Client: My target is an SCP2 domain-containing protein from the Asgard group: MEEKKMANEELVDGIKKMVSKLDDPDMAERFEGFEKVLQFKFNDTENYYLIFKDSKCEIKEGDTDEPDITITTDSQVIIDIMDGELSPTKAFMGGKLKAKGPMKDMLKLQMLMK

My starting minibinder has 83 residues: SEEEKEEIEEALDFIDYIIKKGDKELAAFAIKLLFVELKDNNKLPNEKDKKLKSKFMKIVDKLMGLKDYRKSLKKLYDVVANQ

Co-folded model of the target and the binder:
Amino acid sequence: MEEKKMANEELVDGIKKMVSKLDDPDMAERFEGFEKVLQFKFNDTENYYLIFKDSKCEIKEGDTDEPDITITTDSQVIIDIMDGELSPTKAFMGGKLKAKGPMKDMLKLQMLMK
Amino acid sequence: SEEEKEEIEEALDFIDYIIKKGDKELAAFAIKLLFVELKDNNKLPNEKDKKLKSKFMKIVDKLMGLKDYRKSLKKLYDVVANQ
Repeated sequence: MEEKKMANEELVDGIKKMVSKLDDPDMAERFEGFEKVLQFKFNDTENYYLIFKDSKCEIKEGDTDEPDITITTDSQVIIDIMDGELSPTKAFMGGKLKAKGPMKDMLKLQMLMK
Repeated sequence: SEEEKEEIEEALDFIDYIIKKGDKELAAFAIKLLFVELKDNNKLPNEKDKKLKSKFMKIVDKLMGLKDYRKSLKKLYDVVANQ
């Protein structure tokens, strides 16, 4: 019954690793009052968006109409960042990842990608 | 407009604060975010905003010691310098 598995199981696992950092109470406290929507746009697979509310994050497949932050990249870049093989700063400075949104929101989201 | 200039200056002050706290890698991330947003909206500081242009370039200069990011920071510096 289950095939609700996405074609990109490895990517989804990477996104889940990012979201699971909010399970740490100190991280959850840092995200109090953070109510934002992050759109991932992937060049090579389906898109996902993340809804941050109440110090938690919900993962949805597809696109949302008015995201606060958009990250455009390849699925392997996210996988490598969340596996610790690539620094998110290095990916962004080297052009492997494009990010658009308010600077303070992006800096806070970077805490989840370390 | 004057409000847009104040917003840019506040963002630059925040990045300078990050540098003073010692997290130059995070500041490099932040200055590139600001650069991309301003460039995409045609709001990069230019000759009419000499104080703001100089402030932007001085912050990028503070980050040039980061060997891994120097090429990217120099490209960004040169784009702003030619505004």

Where do they meet?

Consultant: On a largely hydrophobic, mostly helical patch of the target. Binder helix 2 lies across target T89, F92, M93, M103, M106 and L107. Helix 1 flanks it at target M103, K104 and L107, and helix 4 at target T89, K90 and M93. All structures and binding changes here are computed, and none is confirmed by measurement.

Client: Is A11N an upgrade?

Consultant: Yes, a predicted upgrade. In helix 1, alanine only grazes target M103, whereas asparagine rests against it, probably thanks to its longer reach. This design becomes the baseline, the best so far, on which further substitutions are made.

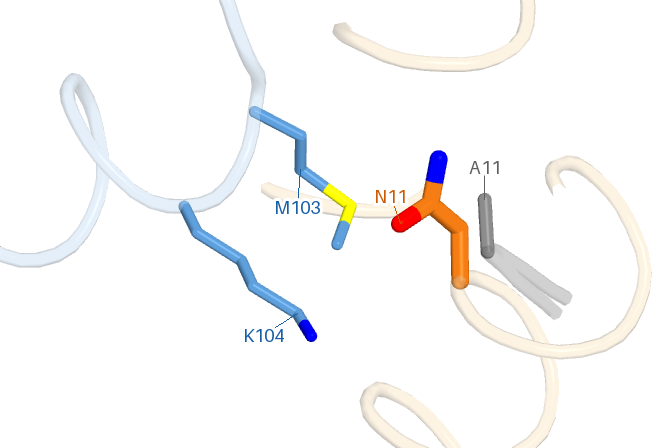
A11N beside target M103 and K104, with the old side chain gray, the new one orange and target residues blue. The close-ups each come from a single predicted structure, whose polar contacts are dashed; the text counts only contacts that most of the models share.

Client: Claim: K32R/L33F makes a better binder than the baseline. Agree or disagree?

Consultant: Disagree; it is predicted to bind worse. In helix 2, R32 still touches target F92 and M93 but loses lysine's hydrogen bonds to their backbone. F33 adds contacts with target A99 through P102, while binder A30 loses target M103. Lost hydrogen bonds or crowding could be responsible, and neither substitution is kept.

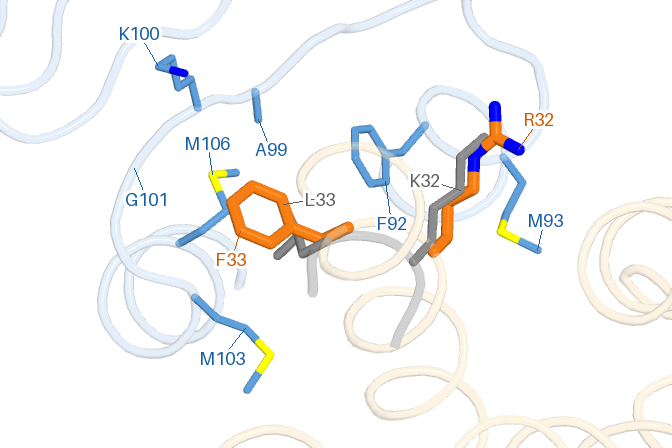
K32R/L33F among target F92, M93, A99, M103 and M106.

Client: How does L26F/L33Q compare with the baseline in affinity?

Consultant: It is predicted to fall far short. Binder L26 normally meets target L107, and L33 meets target F92, M103 and M106, but this design cannot be placed reliably on the target. A bulky ring at 26 or a polar amide at 33 might disrupt that hydrophobic fit.

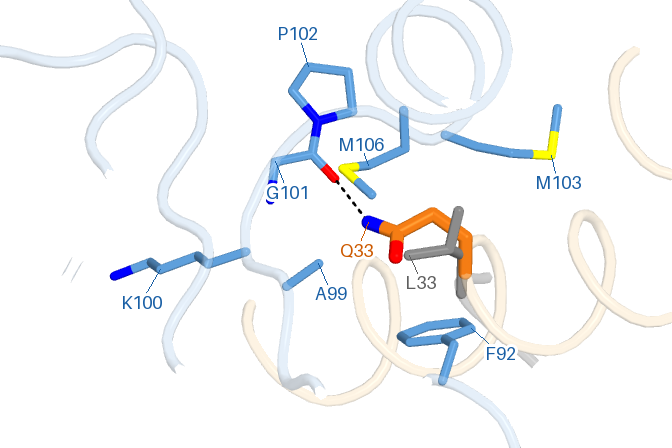
L33Q with target F92, M103, M106 and nearby residues.

Client: Determine whether binding rises after N11M.

Consultant: No, predicted binding falls, so N11 stays. Both side chains lie against target M103, and the contacts leave the difference unexplained. Greater length and hydrophobicity do not appear to be enough here.

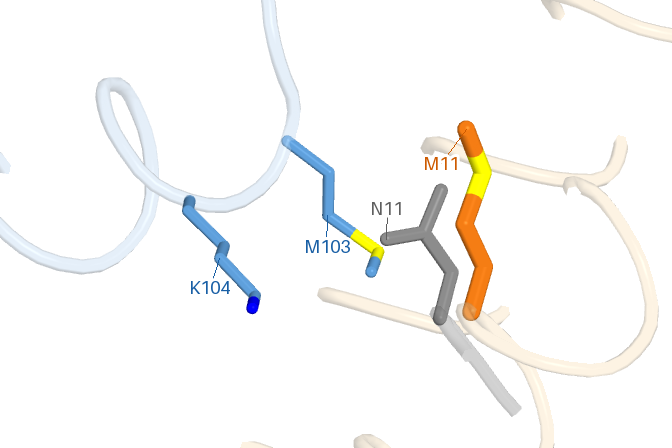
N11M next to target M103 and K104.

Client: Assume L26H is introduced. Is binding predicted to drop?

Consultant: Yes, it is predicted to drop steeply. Leucine sits against target L107, while the histidine design has no dependable bound arrangement. A rigid, polar ring is plausibly a poor partner for that aliphatic side chain.

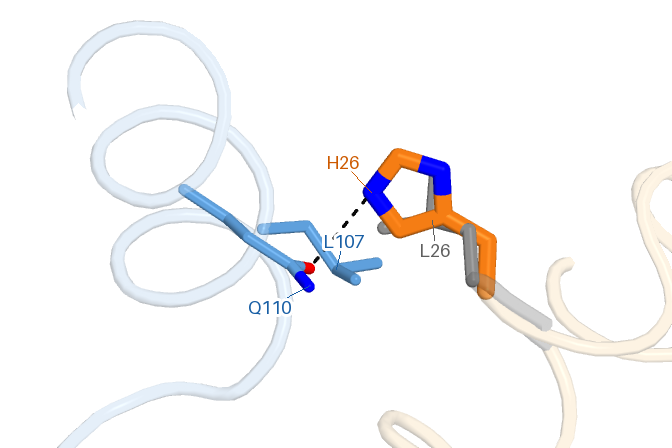
L26H near target L107 and Q110.

Client: Is L26M an upgrade?

Consultant: No, more of a sidegrade in the predictions. Methionine trades leucine's packing against target L107 for glancing contacts with L107, Q110 and K114. Being flexible and nonpolar may make it acceptable where histidine is not. The baseline keeps L26.

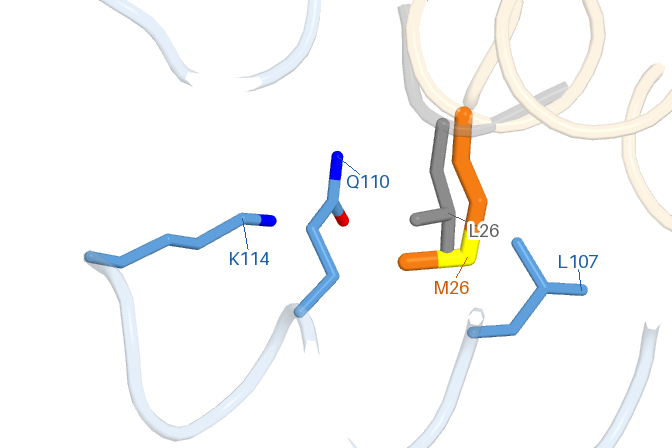
L26M with target L107, Q110 and K114.

Client: Claim: D61E improves on the baseline. Agree or disagree?

Consultant: Disagree; computed binding is about equal. Position 61 is in helix 3, where neither acidic side chain makes lasting contact with the target. D61 stays.

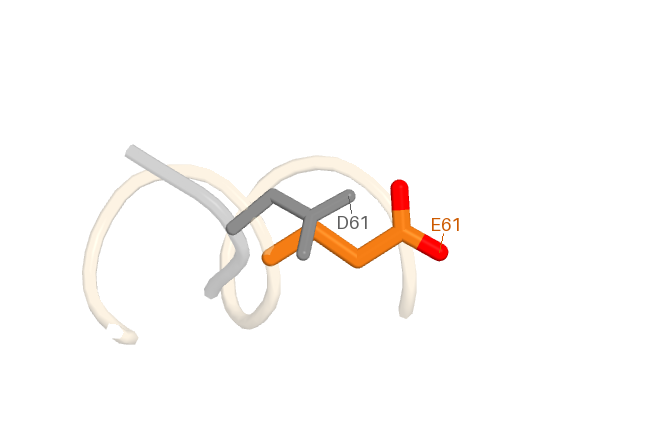
D61E, with no target residue close enough to draw.

Client: How does the affinity of S72V compare with the baseline?

Consultant: It is predicted to outperform it. In helix 4, serine just brushes target M93, while valine settles against it, a nonpolar match that likely explains the gain. Binder E25 loses a hydrogen bond to target S87, apparently an affordable cost. S72V joins A11N in the baseline.

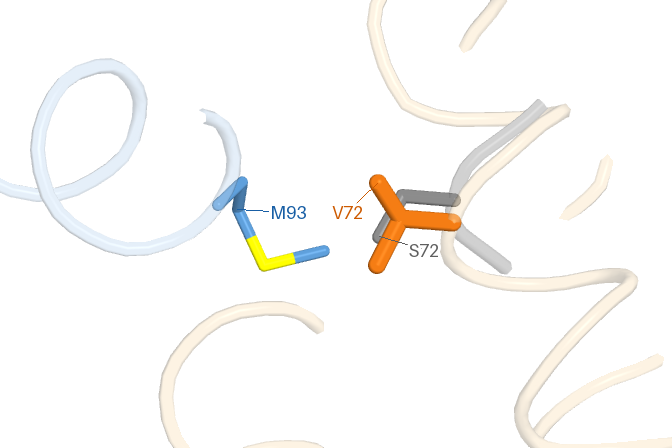
S72V beside target M93.

Client: Determine whether binding rises with F14W/Y69N.

Consultant: No, modelled binding falls sharply. In helix 1, W14 keeps target L107 and exchanges K104 for M103. In helix 4, N69 keeps target M93 but gives up tyrosine's contacts with T89 and K90. Binder E25, L26 and L73 also lose contacts, although E37 gains target P102. Removing tyrosine's broad ring may matter, but its effect cannot be separated from that of F14W.

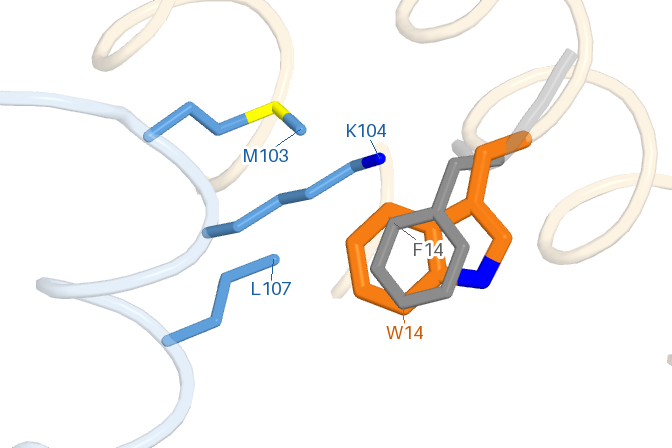
F14W near target M103, K104 and L107.

Client: Suppose E25K is introduced. Is binding predicted to drop?

Consultant: Yes, a large drop is predicted. Glutamate in helix 2 leans on target T89; lysine hardly reaches it, and binder L73 loses target M93. T89 lies near the start of a target helix, where negative charge is generally favorable, so reversing the charge may be the problem.

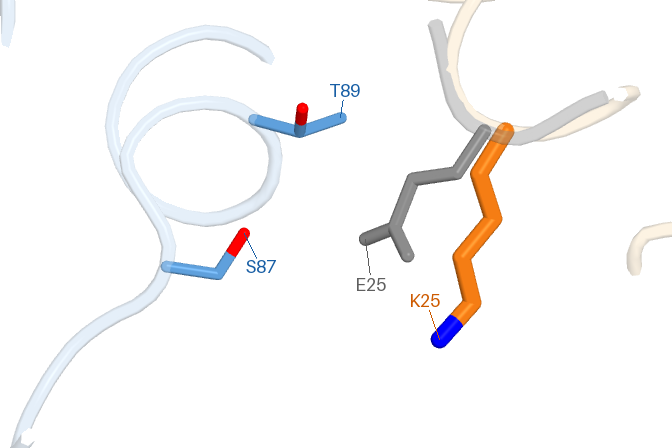
E25K alongside target S87 and T89.

Client: Is A30Y an upgrade?

Consultant: No, a major predicted downgrade. Tyrosine in helix 2 retains alanine's contacts with target M103 and L107 and adds a hydrogen bond to the L107 backbone. However, binder F14 loses target K104, and binder F29 loses target L107. The large ring probably disturbs its neighbors more than the new bond repays.

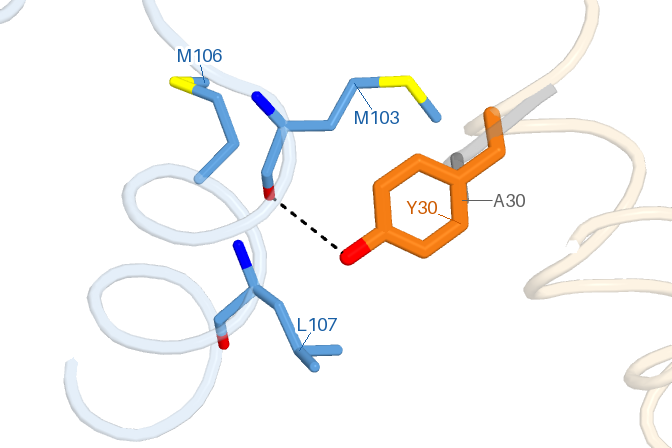
A30Y among target M103, M106 and L107.

Client: Claim: I18H/D68E binds better than the baseline. Agree or disagree?

Consultant: Agree, it is expected to bind better. In helix 1, H18 gives up isoleucine's faint contact with target L107. In helix 4, E68 reaches target K90, where aspartate has no stable contact. Binder L33 gains target L107 and E37 gains target P102, while binder L26 and L73 lose their packing. A longer acidic side chain meeting lysine is a plausible cause, but neither substitution is assessed alone. Both enter the baseline.

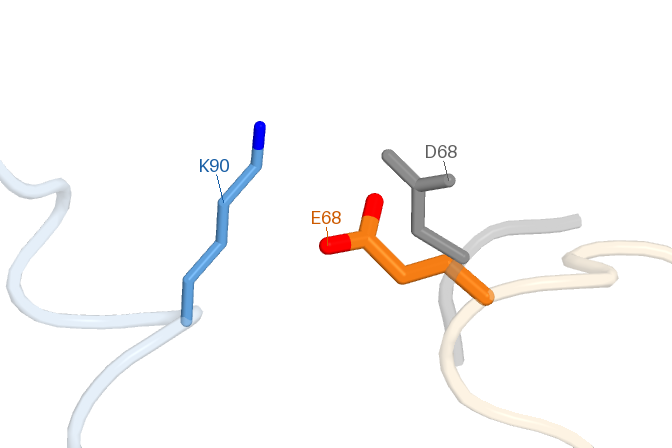
D68E next to target K90.

Client: Where does K32I stand against the baseline in affinity?

Consultant: It falls far short in the predictions. Lysine lies along target F92 and M93 and hydrogen-bonds to the F92 backbone, whereas the isoleucine design yields no trustworthy placement. Isoleucine's side chain cannot make that bond, and the arginine design also lacks it, which suggests the bond matters.

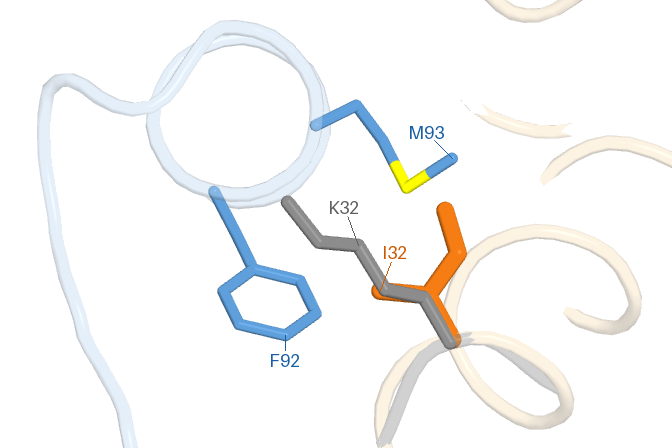
K32I laid onto the earlier design's pose, beside target F92 and M93.

Client: Determine whether binding rises after L33A.

Consultant: Yes, predicted binding rises. Alanine keeps target F92, M103 and M106, losing only L107. Meanwhile binder L26, F29 and L34 pick up target L107, M106 and M103, respectively. A smaller side chain may let helix 2 seat more closely, consistent with the poorer designs containing F33 or Q33. L33A is carried forward.

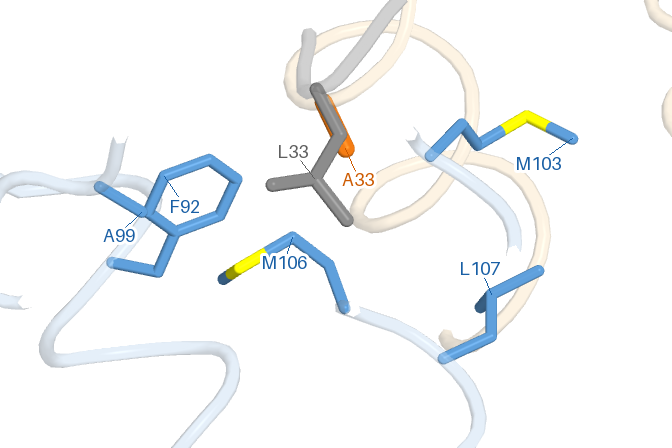
L33A amid target F92, A99, M103, M106 and L107.

Client: Assume A30L is introduced. Is binding predicted to drop?

Consultant: No, it is predicted to stay level. Leucine touches target M103 and L107 as alanine does, while binder F29 loses target L107. The position seems to accommodate leucine better than tyrosine, though the baselines differ. A30 stays.

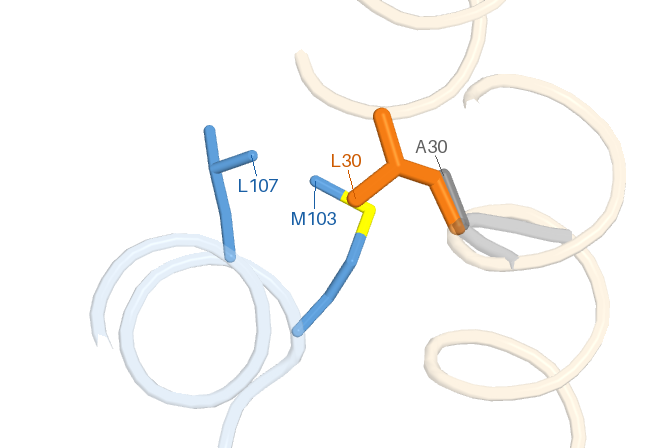
A30L beside target M103 and L107.

Client: Is F14I an upgrade?

Consultant: No, a large computed downgrade. Phenylalanine covers target M103 and L107; with isoleucine, the binder shifts and position 14 meets target K104, L107 and M111. Binder E7 and E10 gain salt bridges to target K104, but N11 and I15 lose target M103, and F29 loses target T89. The ring may hold helix 1 in a position that the new salt bridges cannot make up for. F14 stays.

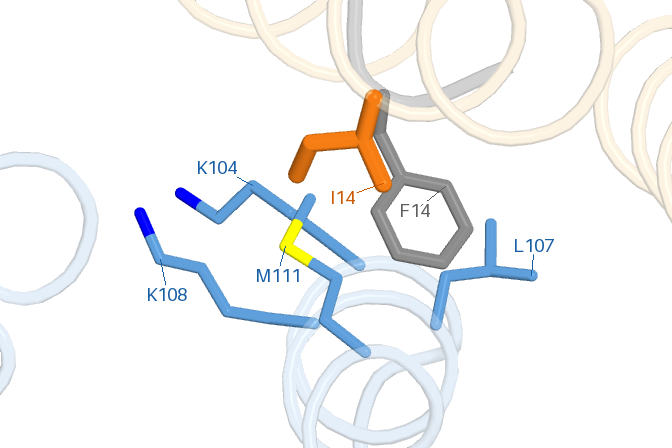
F14I with the old binder laid onto the new pose, near target K104, L107, K108 and M111.

Client: Which design is best overall?

Consultant: The one carrying A11N/I18H/L33A/D68E/S72V. It is predicted to bind far better than the start, and its interface is modelled with confidence. Its sequence is: SEEEKEEIEENLDFIDYHIKKGDKELAAFAIKALFVELKDNNKLPNEKDKKLKSKFMKIVDKLMGLKEYRKVLKKLYDVVANQ

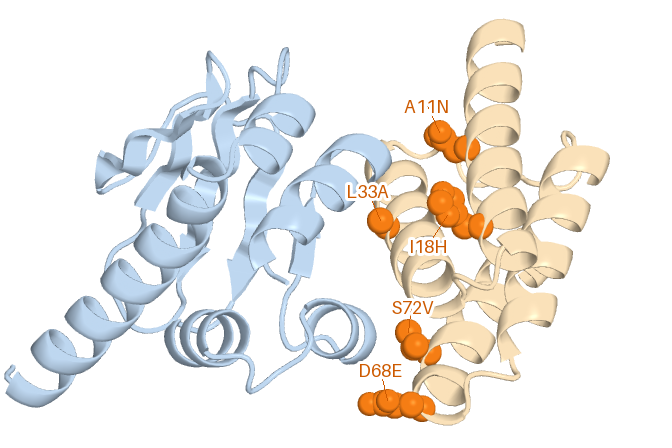
The final complex, with the target pale blue, the binder pale orange and side chains that differ from the start as orange spheres.

Client: What does this target want from a binder?

Consultant: The predictions favor a close hydrophobic fit along helix 2. Binder F29 spans target T89, F92, M106, L107 and Q110, with small A30 and A33 beside it and L34 against target M103. Alanine is preferred to leucine at 33, either serves at 30, and 26 suits leucine or methionine. Polar side chains border this core: K32 hydrogen-bonds to the backbone of target F92, E37 to that of target M103, and acidic E25 rests on target T89.

On helix 1, they favor N11 and aromatic F14, which join I15 around target M103. On helix 4, Y69, V72 and L73 offer nonpolar surface to target M93, and E68 forms a salt bridge with target K90, though its predicted benefit is seen only together with I18H.

They disfavor lysine at 25, histidine at 26, tyrosine at 30, isoleucine at 14 or 32, and methionine at 11, as well as the pairs K32R/L33F, L26F/L33Q and F14W/Y69N. Across these designs, an added hydrogen bond or salt bridge appears to be worth little if the surrounding packing suffers for it.